The target is the bacterial phosphoenolpyruvate-protein phosphotransferase PtsP.

Target sequence: MLKVLKRIVQEVTAARQLSEALGVLVQQINKAINAEAASVYLIDTKHAEYVLIATEGLNKQAQFRVRISLDSGLVGLVGRREEPINIEDAPAHPDFYHNPLLGEEHLKAFLGVPIIQHRKLYGVLIVQQAEQRHFDDTEESFLITLAAQLGGSLPTQRLQEN

Starting nanobody, numbered sequentially along its chain: QVQLQESGGGLVQPGGSLRLSCAASGFTNTLLAESWVRQAPGEGREWVSDISSSGGEKYYADSVKGRFTIARDNVKNTLYLLMDSLKSDDTAVYYCARYELDFEVNEIEMYWGQGTQVTVSS

Computed backbone of the complex, before any changes:
């Protein structure tokens, strides 16, 4: 797991642009965890929303078009708690928000982690599976570590892109 | 002042081709992606195609896959949609959209062009 994590971080930091970096990230997460969907939401503080920026496994047309209020959904819950949220049956959870554009109706297991740098929330990183289960401690730690590395890389990569 | 300016629309016969352009100017934030979206009379907006800021990831709606090609010229800061094998169902106003991120204030802005009319009729 550590060698896989290092490889993913290297590939993400080698990407020349944000969209490429996030695309590589979600694809590699799916391979490493054997998840059915991996997604990144970034926070838009002006509109008080999370915006789906990258996904592997959900509907591609949802990218940039799905916006979730900071107060809504499991994505909002991750952001408000600023800690991992690990749920075996997302549709049954009281905070679950359904958006059919995502194409997530069959997915049960949900693990979401916040993307934080210097106590500033940048977004949420999510993995999902159809199987009703909790993600284990290894999978959770892997995703937490990736989100921490992504949080450290986002501002630097943004300042250099034009 | 930021601006998206679309061009290349017009009247074309079924089976014909058009190239749409969307010139971007005045933008200073981080480009995330660009899209083509269309709206037929009396209908909602329909996503057509996305392209990543690098140009390496391109996605198409099933209704246009194999007939339309999205492309981006980073030097000219211009988005293109090459439309081949046009059908009457492709008649719509075509808009370009641009998604930008400002990391300093965590803002994600979506910008739209004015639209260009594409009409496919015999």
């Amino acid at each position: 797991m550590l060698k896989v994590l290092k490889r993913i971080v290297q590939e993400v930091t080698a990407a020349r642009q944000l969209s490429e970096a996030l695309g590589v990230l979600v694809q590699q997460i799916n391979k490493a965890i054997n998840a059915e969907a991996a997604s990144v939401y970034l926070i838009d503080t002006k509109h008080a929303e999370y915006v789906l920026i990258a996904t592997e496994g959900l509907n591609k047309q949802a990218q940039f078009r799905v916006r979730i209020s900071l107060d809504s959904g499991l994505v909002g819950l991750v952001g408000r708690r600023e800690e991992p949220i690990n749920i075996e049956d997302a549709p049954a959870h009281p905070d679950f928000y359904h958006n059919p554009l995502l194409g997530e109706e069959h997915l049960k297991a949900f693990l979401g982690v916040p993307i934080i740098q210097h106590r500033k929330l940048y977004g949420v990183l999510i993995v999902q599976q159809a199987e009703q289960r909790h993600f284990d401690d290894t999978e959770e730690s892997f995703l937490i570590t990736l989100a921490a590395q992504l949080g450290g890389s986002l501002p630097t990569q943004r300042l250099q892109e034009n | 002042q930021v601006q998206l300016q679309e061009s290349g629309g017009g009247l074309v016969q079924p089976g014909g081709s058009l190239r749409l352009s969307c010139a971007a100017s005045g933008f200073t934030n981080t480009l995330l992606a660009e899209s083509w979206v269309r709206q037929a009379p009396g209908e909602g907006r329909e996503w057509v195609s996305d392209i990543s800021s690098s140009g390496g990831e391109k996605y198409y709606a099933d209704s246009v896959k194999g007939r339309f090609t999205i492309a981006r010229d980073n030097v000219k800061n211009t988005l293109y949609l090459l439309m081949d094998s046009l059908k009457s169902d492709d008649t719509a106003v075509y808009y370009c959209a641009r998604y930008e991120l400002d990391f300093e204030v965590n803002e994600i802005e979506m910008y739209w062009g004015q639209g260009t009319q594409v009409t496919v009729s015999s």

All structures here are computer models, and every effect on binding is predicted from them rather than measured.

## Mutant 1: CDR1 and CDR2

Ser35Arg, Asp50Glu, Glu57Ile and Tyr59Phe in the nanobody are together strongly disfavored by the calculation. Originally, Asp50 forms a salt bridge with target Arg65, and Tyr59 rests against target Lys60. The mutant cannot be placed reliably, but a longer acid and a new positive charge near Arg65 could upset that bridge. The starting nanobody remains the working design.

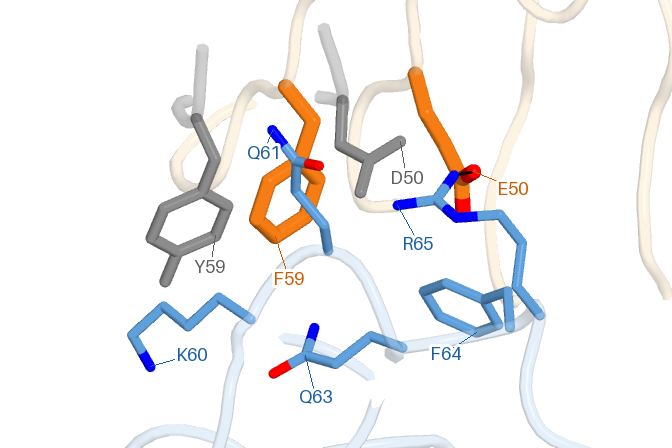
Asp50Glu and Tyr59Phe near target Lys60 and Arg65, with old side chains gray, new ones orange and target residues blue. Dashes in these pictures mark polar contacts in a single prediction; the text goes by what most predictions agree on, which may be fewer bonds.

## Mutant 2: all three loops

With Leu32Trp, Ser52Val, Leu101Trp and Ile108Ser, predicted binding is reduced. Ile108 covers Leu42, Asp44 and Val51 on the target's strands, whereas serine only hydrogen-bonds to Asp44. The nanobody shifts, and position 32 leaves target Leu18. Trp101 reaches target Leu42, Val51 and Ile53, but the new hydrophobic contacts apparently do not make up for the losses.

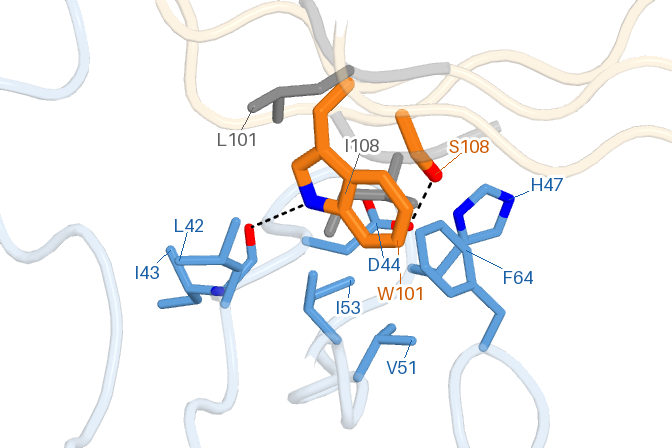
Ile108Ser and Leu101Trp beside target Leu42, Asp44, Val51 and Ile53.

## Mutant 3: positions 33 and 57

Ala33Pro with Glu57Leu is expected to hurt badly. In the working design, Ala33 lies against target Phe64, while Glu57 only grazes target Gly23. No dependable complex emerges for the mutant. Proline may distort the backbone beside Phe64, though its effect is not isolated.

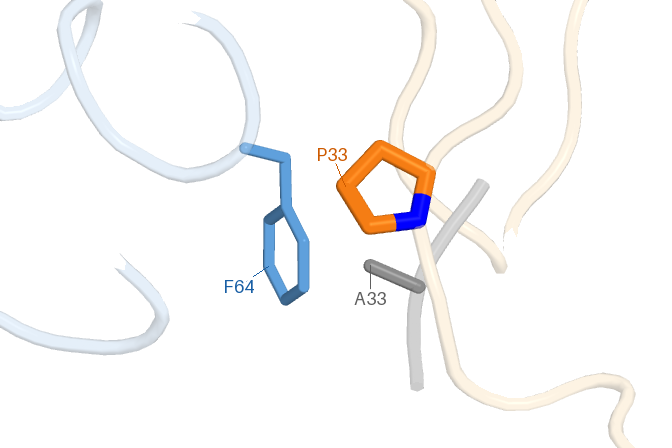
Ala33Pro next to target Phe64.

## Mutant 4: positions 30 and 53

The pair Thr30Glu and Ser53Ala is disfavored by the calculation. Glu30 gains a salt bridge to target Arg158, while Ala53 gives up serine's hydrogen bonds to target Gln17 and Ser19. The binder also shifts, separating its Asp50 from target Arg65. A local gain can thus come with losses elsewhere.

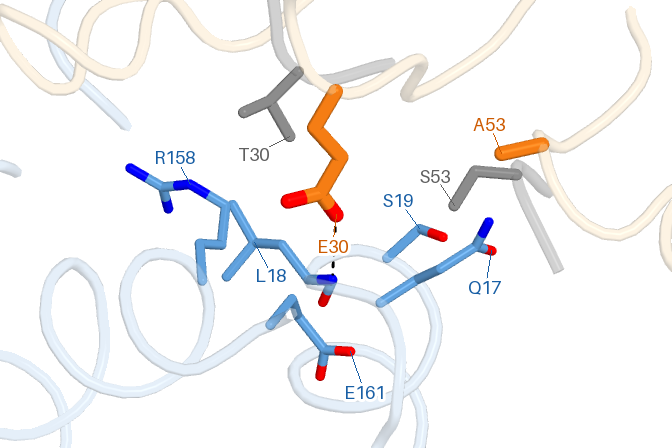
Thr30Glu and Ser53Ala with target Gln17, Leu18, Ser19 and Arg158.

## Mutant 5: CDR2 and CDR3

Combining Ser53Pro, Tyr99Ile, Phe103Glu and Asn106Leu sharply reduces predicted binding. Tyr99 normally touches target Phe64 and hydrogen-bonds to Arg65, while Asn106 bonds to target Thr45 and Leu121. Removing their polar groups may contribute, but the mutant's placement is too uncertain to single out a cause.

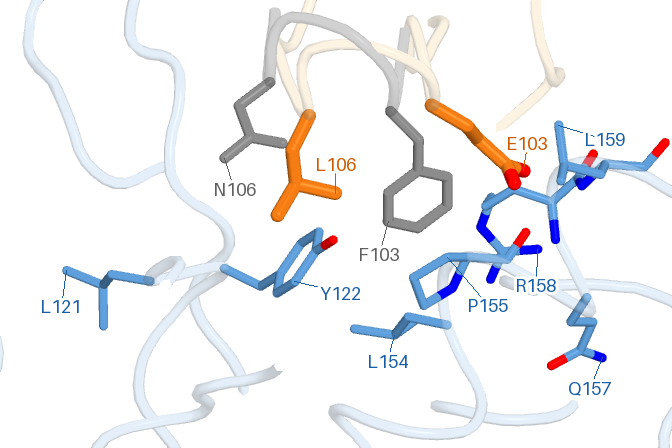
Asn106Leu and Phe103Glu, laid onto the working design's pose, near target Leu121, Tyr122 and Leu154.

## Mutant 6: positions 54 and 101

Ser54Gly with Leu101Ile is expected to help. Position 54 loses its backbone hydrogen bond to target Gln17, but Ile101 settles against target Leu42, which leucine only brushed. Binder Leu32 also gains contact with target Ile53. Closer hydrophobic packing on the strands plausibly outweighs the lost bond. Both replacements enter the working design.

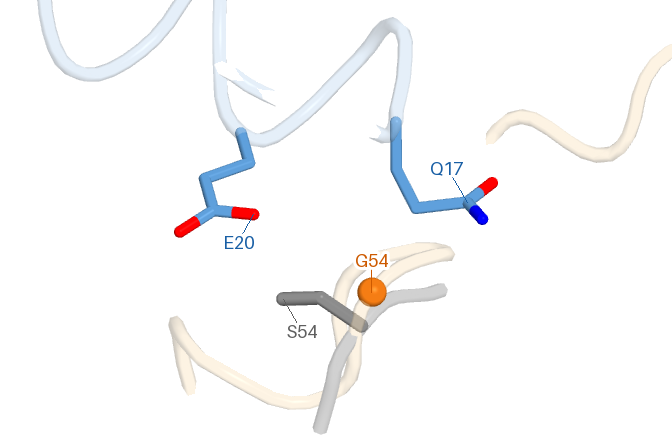
Ser54Gly near target Gln17 and Glu20.

## Mutant 7: hydrophobic residues of CDR3

After Ile101Gly, Phe103Leu and Ile108Leu, predicted binding is greatly reduced. Glycine has no side chain to reach target Leu42, and Leu103 lacks phenylalanine's contacts with target Leu18 and Tyr122. Leu108 keeps isoleucine's partners, so thinner packing at the other two positions is the likelier explanation.

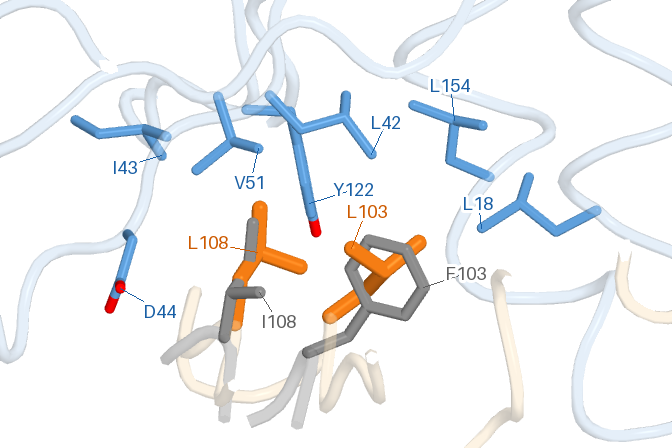
Ile108Leu and Phe103Leu among target Leu18, Leu42, Val51 and Tyr122.

## Mutant 8: positions 53, 109 and 110

Ser53Gly, Glu109Asp and Met110Glu are favored by the calculation, and all three carry forward. Gly53 keeps the backbone hydrogen bond to target Ser19 despite losing the hydroxyl, and Asp109 preserves the salt bridge to target Lys46. Neither residue at 110 makes a lasting contact. The benefit may be indirect, since hydrogen bonds form from binder Leu31, Tyr99 and Ile108 to target Gln17, Arg65 and Arg67, respectively.

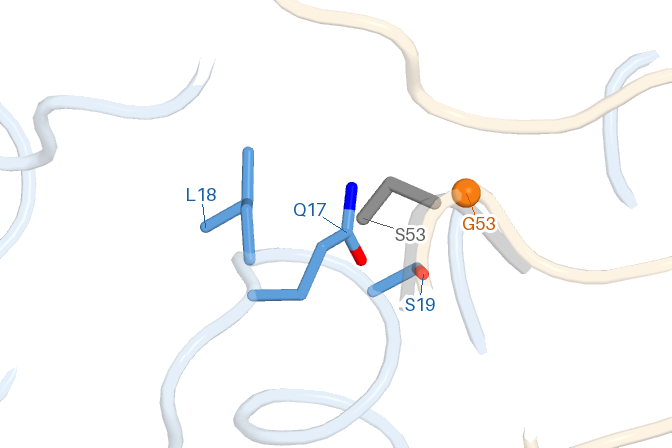
Ser53Gly beside target Gln17, Leu18 and Ser19.

## Mutant 9: positions 29, 57, 58 and 103

With Asn29Leu, Glu57Phe, Lys58Arg and Phe103Glu, predicted binding is improved. Where glutamate only skimmed a target helix, Phe57 lies across its Glu20, Gly23, Val24 and Gln27. Glycine leaves a shallow hollow on a helix, which probably suits the flat ring.

Position 103 trades target Leu18, Tyr122 and Leu154 for Thr156, while positions 29 and 58 stay off the interface. Phe57 is the most plausible contributor, although it is not tested alone. All four replacements join the working design.

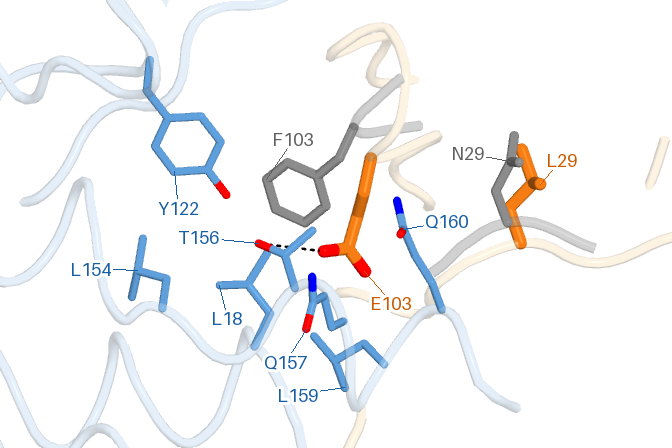
Phe103Glu and Asn29Leu, with target Leu18, Tyr122, Leu154 and Thr156.

## Mutant 10: positions 32, 56, 104 and 110

Leu32Ile, Gly56His, Glu104Thr and Glu110Ala are collectively expected to hurt. The contacts do not explain why: Ile32 adds target Ile53 to its partners, and His56 engages target Glu20 more fully. The two glutamates that are removed have little direct contact to lose.

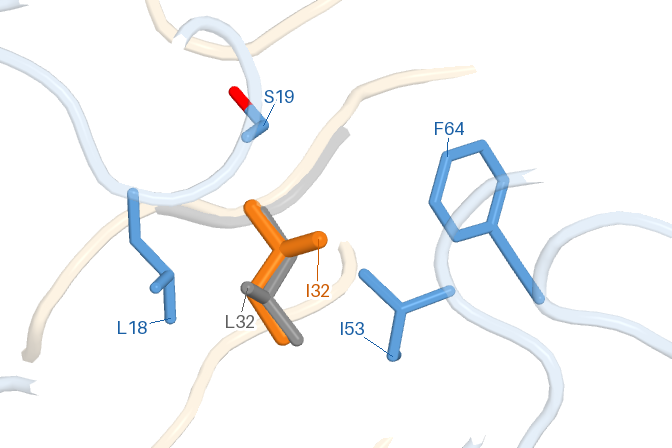
Leu32Ile among target Leu18, Ser19, Ile53 and Phe64.

## Mutant 11: positions 50, 104, 106 and 108

The set Asp50Pro, Glu104Thr, Asn106Gly and Ile108Pro is heavily disfavored by the calculation. The nanobody sits differently, without Asp50's bridge to target Arg65, Asn106's bonds to target Thr45 or Ile108's cover of target Leu42 and Val51. Proline restricts the backbone and cannot donate a hydrogen bond, while glycine adds flexibility, so CDR3 may no longer hold its shape.

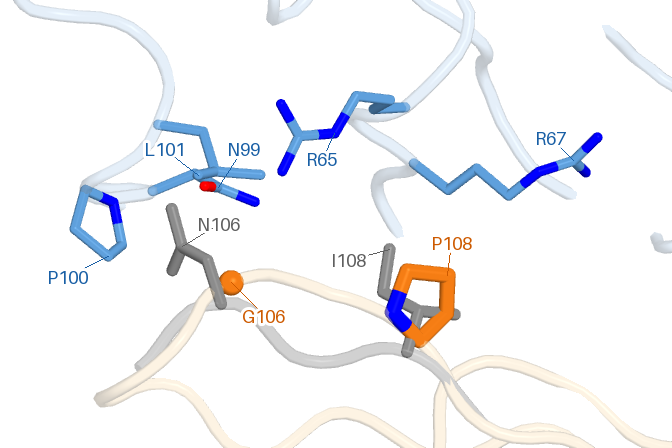
Ile108Pro and Asn106Gly near target Arg67, Asn99 and Pro100, with the old binder laid onto the new pose.

## Mutant 12: positions 31, 53, 103 and 106

Leu31Phe, Gly53Ser, Glu103Leu and Asn106Met leave predicted binding much reduced. The modelling settles on no trustworthy arrangement. In the working design, Glu103 meets target Thr156, and Asn106 fits against target Tyr122 while bonding to Thr45. The longer methionine may not fit there, whereas serine at 53 is already accommodated in the starting nanobody.

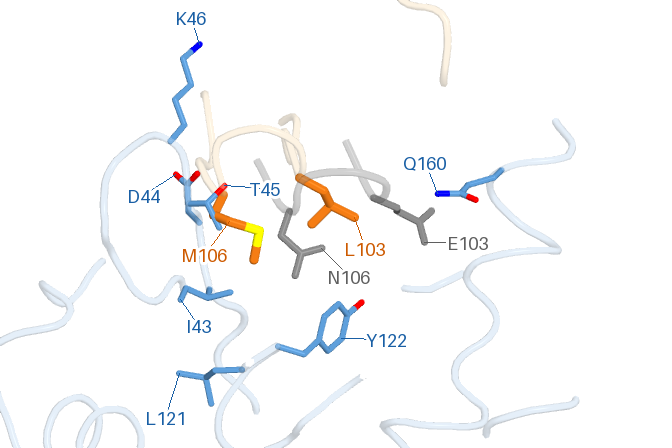
Asn106Met and Glu103Leu, laid onto the working design's pose, near target Thr45, Leu121 and Tyr122.

## Mutant 13: changes of charge

Introducing Asp50Leu, Glu107Leu and Ile108Arg is expected to hurt severely. The mutant's position is unresolved, so any explanation rests on the old contacts. It removes acids beside target Arg65 and Lys46, and puts a positive charge where Ile108 meets target Leu42, Val51 and Arg67. That seems a poor match for a surface of basic and hydrophobic residues.

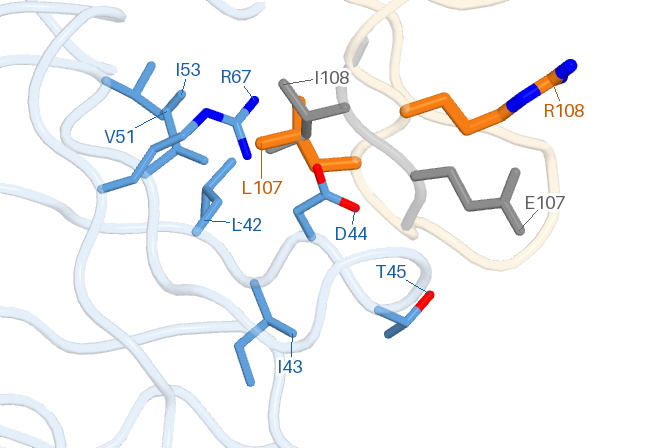
Glu107Leu and Ile108Arg near target Leu42, Asp44, Val51 and Arg67.

## Mutant 14: positions 50, 57, 99 and 105

With Asp50Glu, Phe57Leu, Tyr99Leu and Val105Ile, predicted binding falls steeply. Target Arg65 loses its salt bridge to position 50 and its hydrogen bonds to binder Tyr99 and Ser35. Glu50 keeps the charge but lies against target Phe64 instead, suggesting that length matters too. Leu57 loses hold of the target helix, while Ile105 retains the backbone bond to target Thr45.

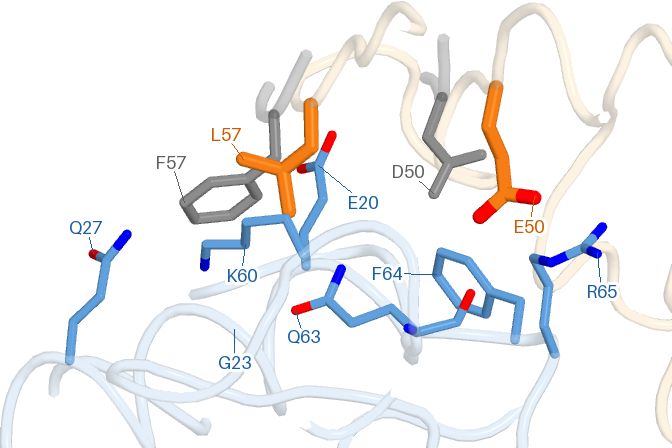
Asp50Glu and Phe57Leu with target Gly23, Gln27, Phe64 and Arg65.

## Mutant 15: positions 52 and 107

Ser52Lys and Glu107Asn leave predicted binding essentially unchanged. Lys52 exchanges serine's hydrogen bond to target Glu20 for bonds to target Gln63 and the Ile53 backbone. Asn107 stays against target Lys46 and adds a bond to its backbone. Gains and losses may simply balance, and neither replacement is kept.

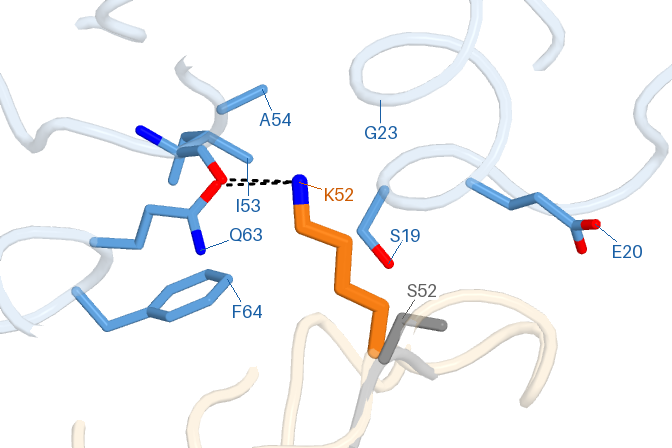
Ser52Lys among target Glu20, Ile53, Gln63 and Phe64.

## Mutant 16: CDR1 and CDR3

Together, Thr30Ser, Tyr99Trp, Ile101Leu and Asn106Pro are strongly disfavored by the calculation. Trp99 still meets target Phe64 but lacks tyrosine's bond to Arg65. Pro106 loses the backbone pairing with target Thr45, and neighboring Val105 and Ile108 lose their backbone bonds to target Thr45 and Asp44. Proline may pull this whole stretch out of alignment.

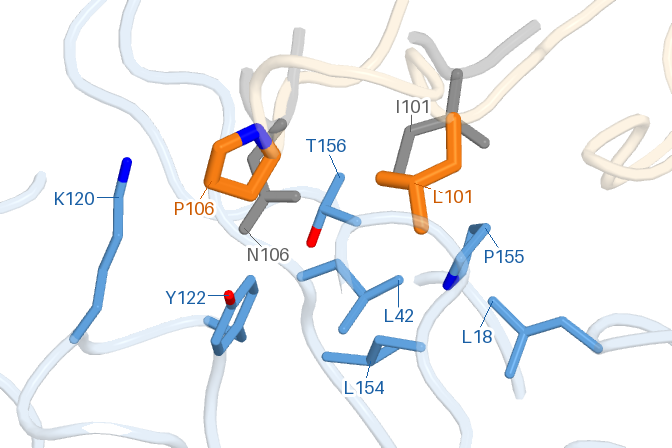
Asn106Pro and Ile101Leu near target Lys120, Tyr122 and Pro155.

## Mutant 17: CDR2 and position 99

Gly53Tyr, Gly56Asp, Tyr59Pro and Tyr99Phe are expected to hurt greatly. The hydrogen bonds from binder residues 52 to 56 to target Ser19 and Glu20 disappear. Tyrosine may crowd the turn, and Asp56 may repel Glu20. Pro59 still touches target Lys60, but Phe99 has no hydroxyl to offer target Arg65.

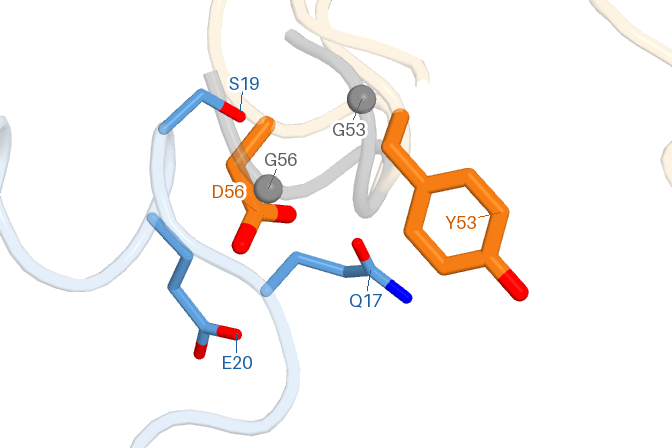
Gly53Tyr and Gly56Asp beside target Gln17, Ser19 and Glu20.

## What PtsP wants from a binder

The best design is mutant 9, with predicted binding far better than the starting nanobody's. It carries Asn29Leu, Ser53Gly, Ser54Gly, Glu57Phe, Lys58Arg, Leu101Ile, Phe103Glu, Glu109Asp and Met110Glu.

Final sequence: QVQLQESGGGLVQPGGSLRLSCAASGFTLTLLAESWVRQAPGEGREWVSDISGGGGFRYYADSVKGRFTIARDNVKNTLYLLMDSLKSDDTAVYYCARYEIDEEVNEIDEYWGQGTQVTVSS

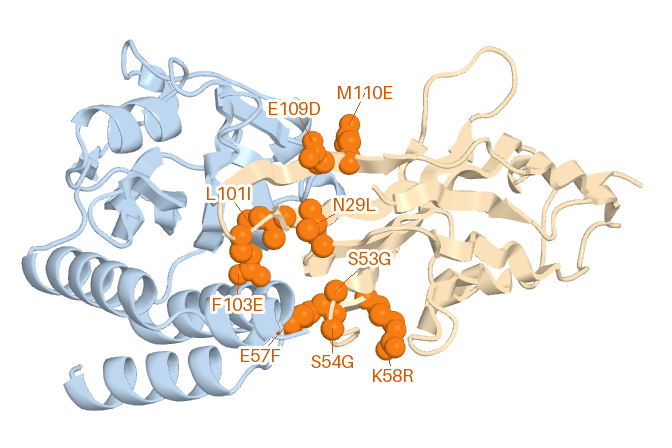
The final complex, with the target pale blue, the binder pale orange and side chains that differ from the start as orange spheres.

Because replacements come in groups, preferences at single positions are inferences. Around target Phe64 and Arg65, the predictions favor small residues at binder positions 33 and 35, the short acid Asp50, and Tyr99 with both ring and hydroxyl. Along the target helix from Ser19 to Gln27, they favor a glycine-rich turn at 53 to 56 that bonds through its backbone, followed by an aromatic ring at 57.

In CDR3, they favor isoleucines at 101 and 108 near target Leu42, Val105 and Asn106 placed for backbone bonds to target Thr45, and an acid at 109 for target Lys46. Designs fare worse in the calculation when they put proline into these contact segments, crowd the glycine turn, make position 108 polar or strip target Arg65 of its partners.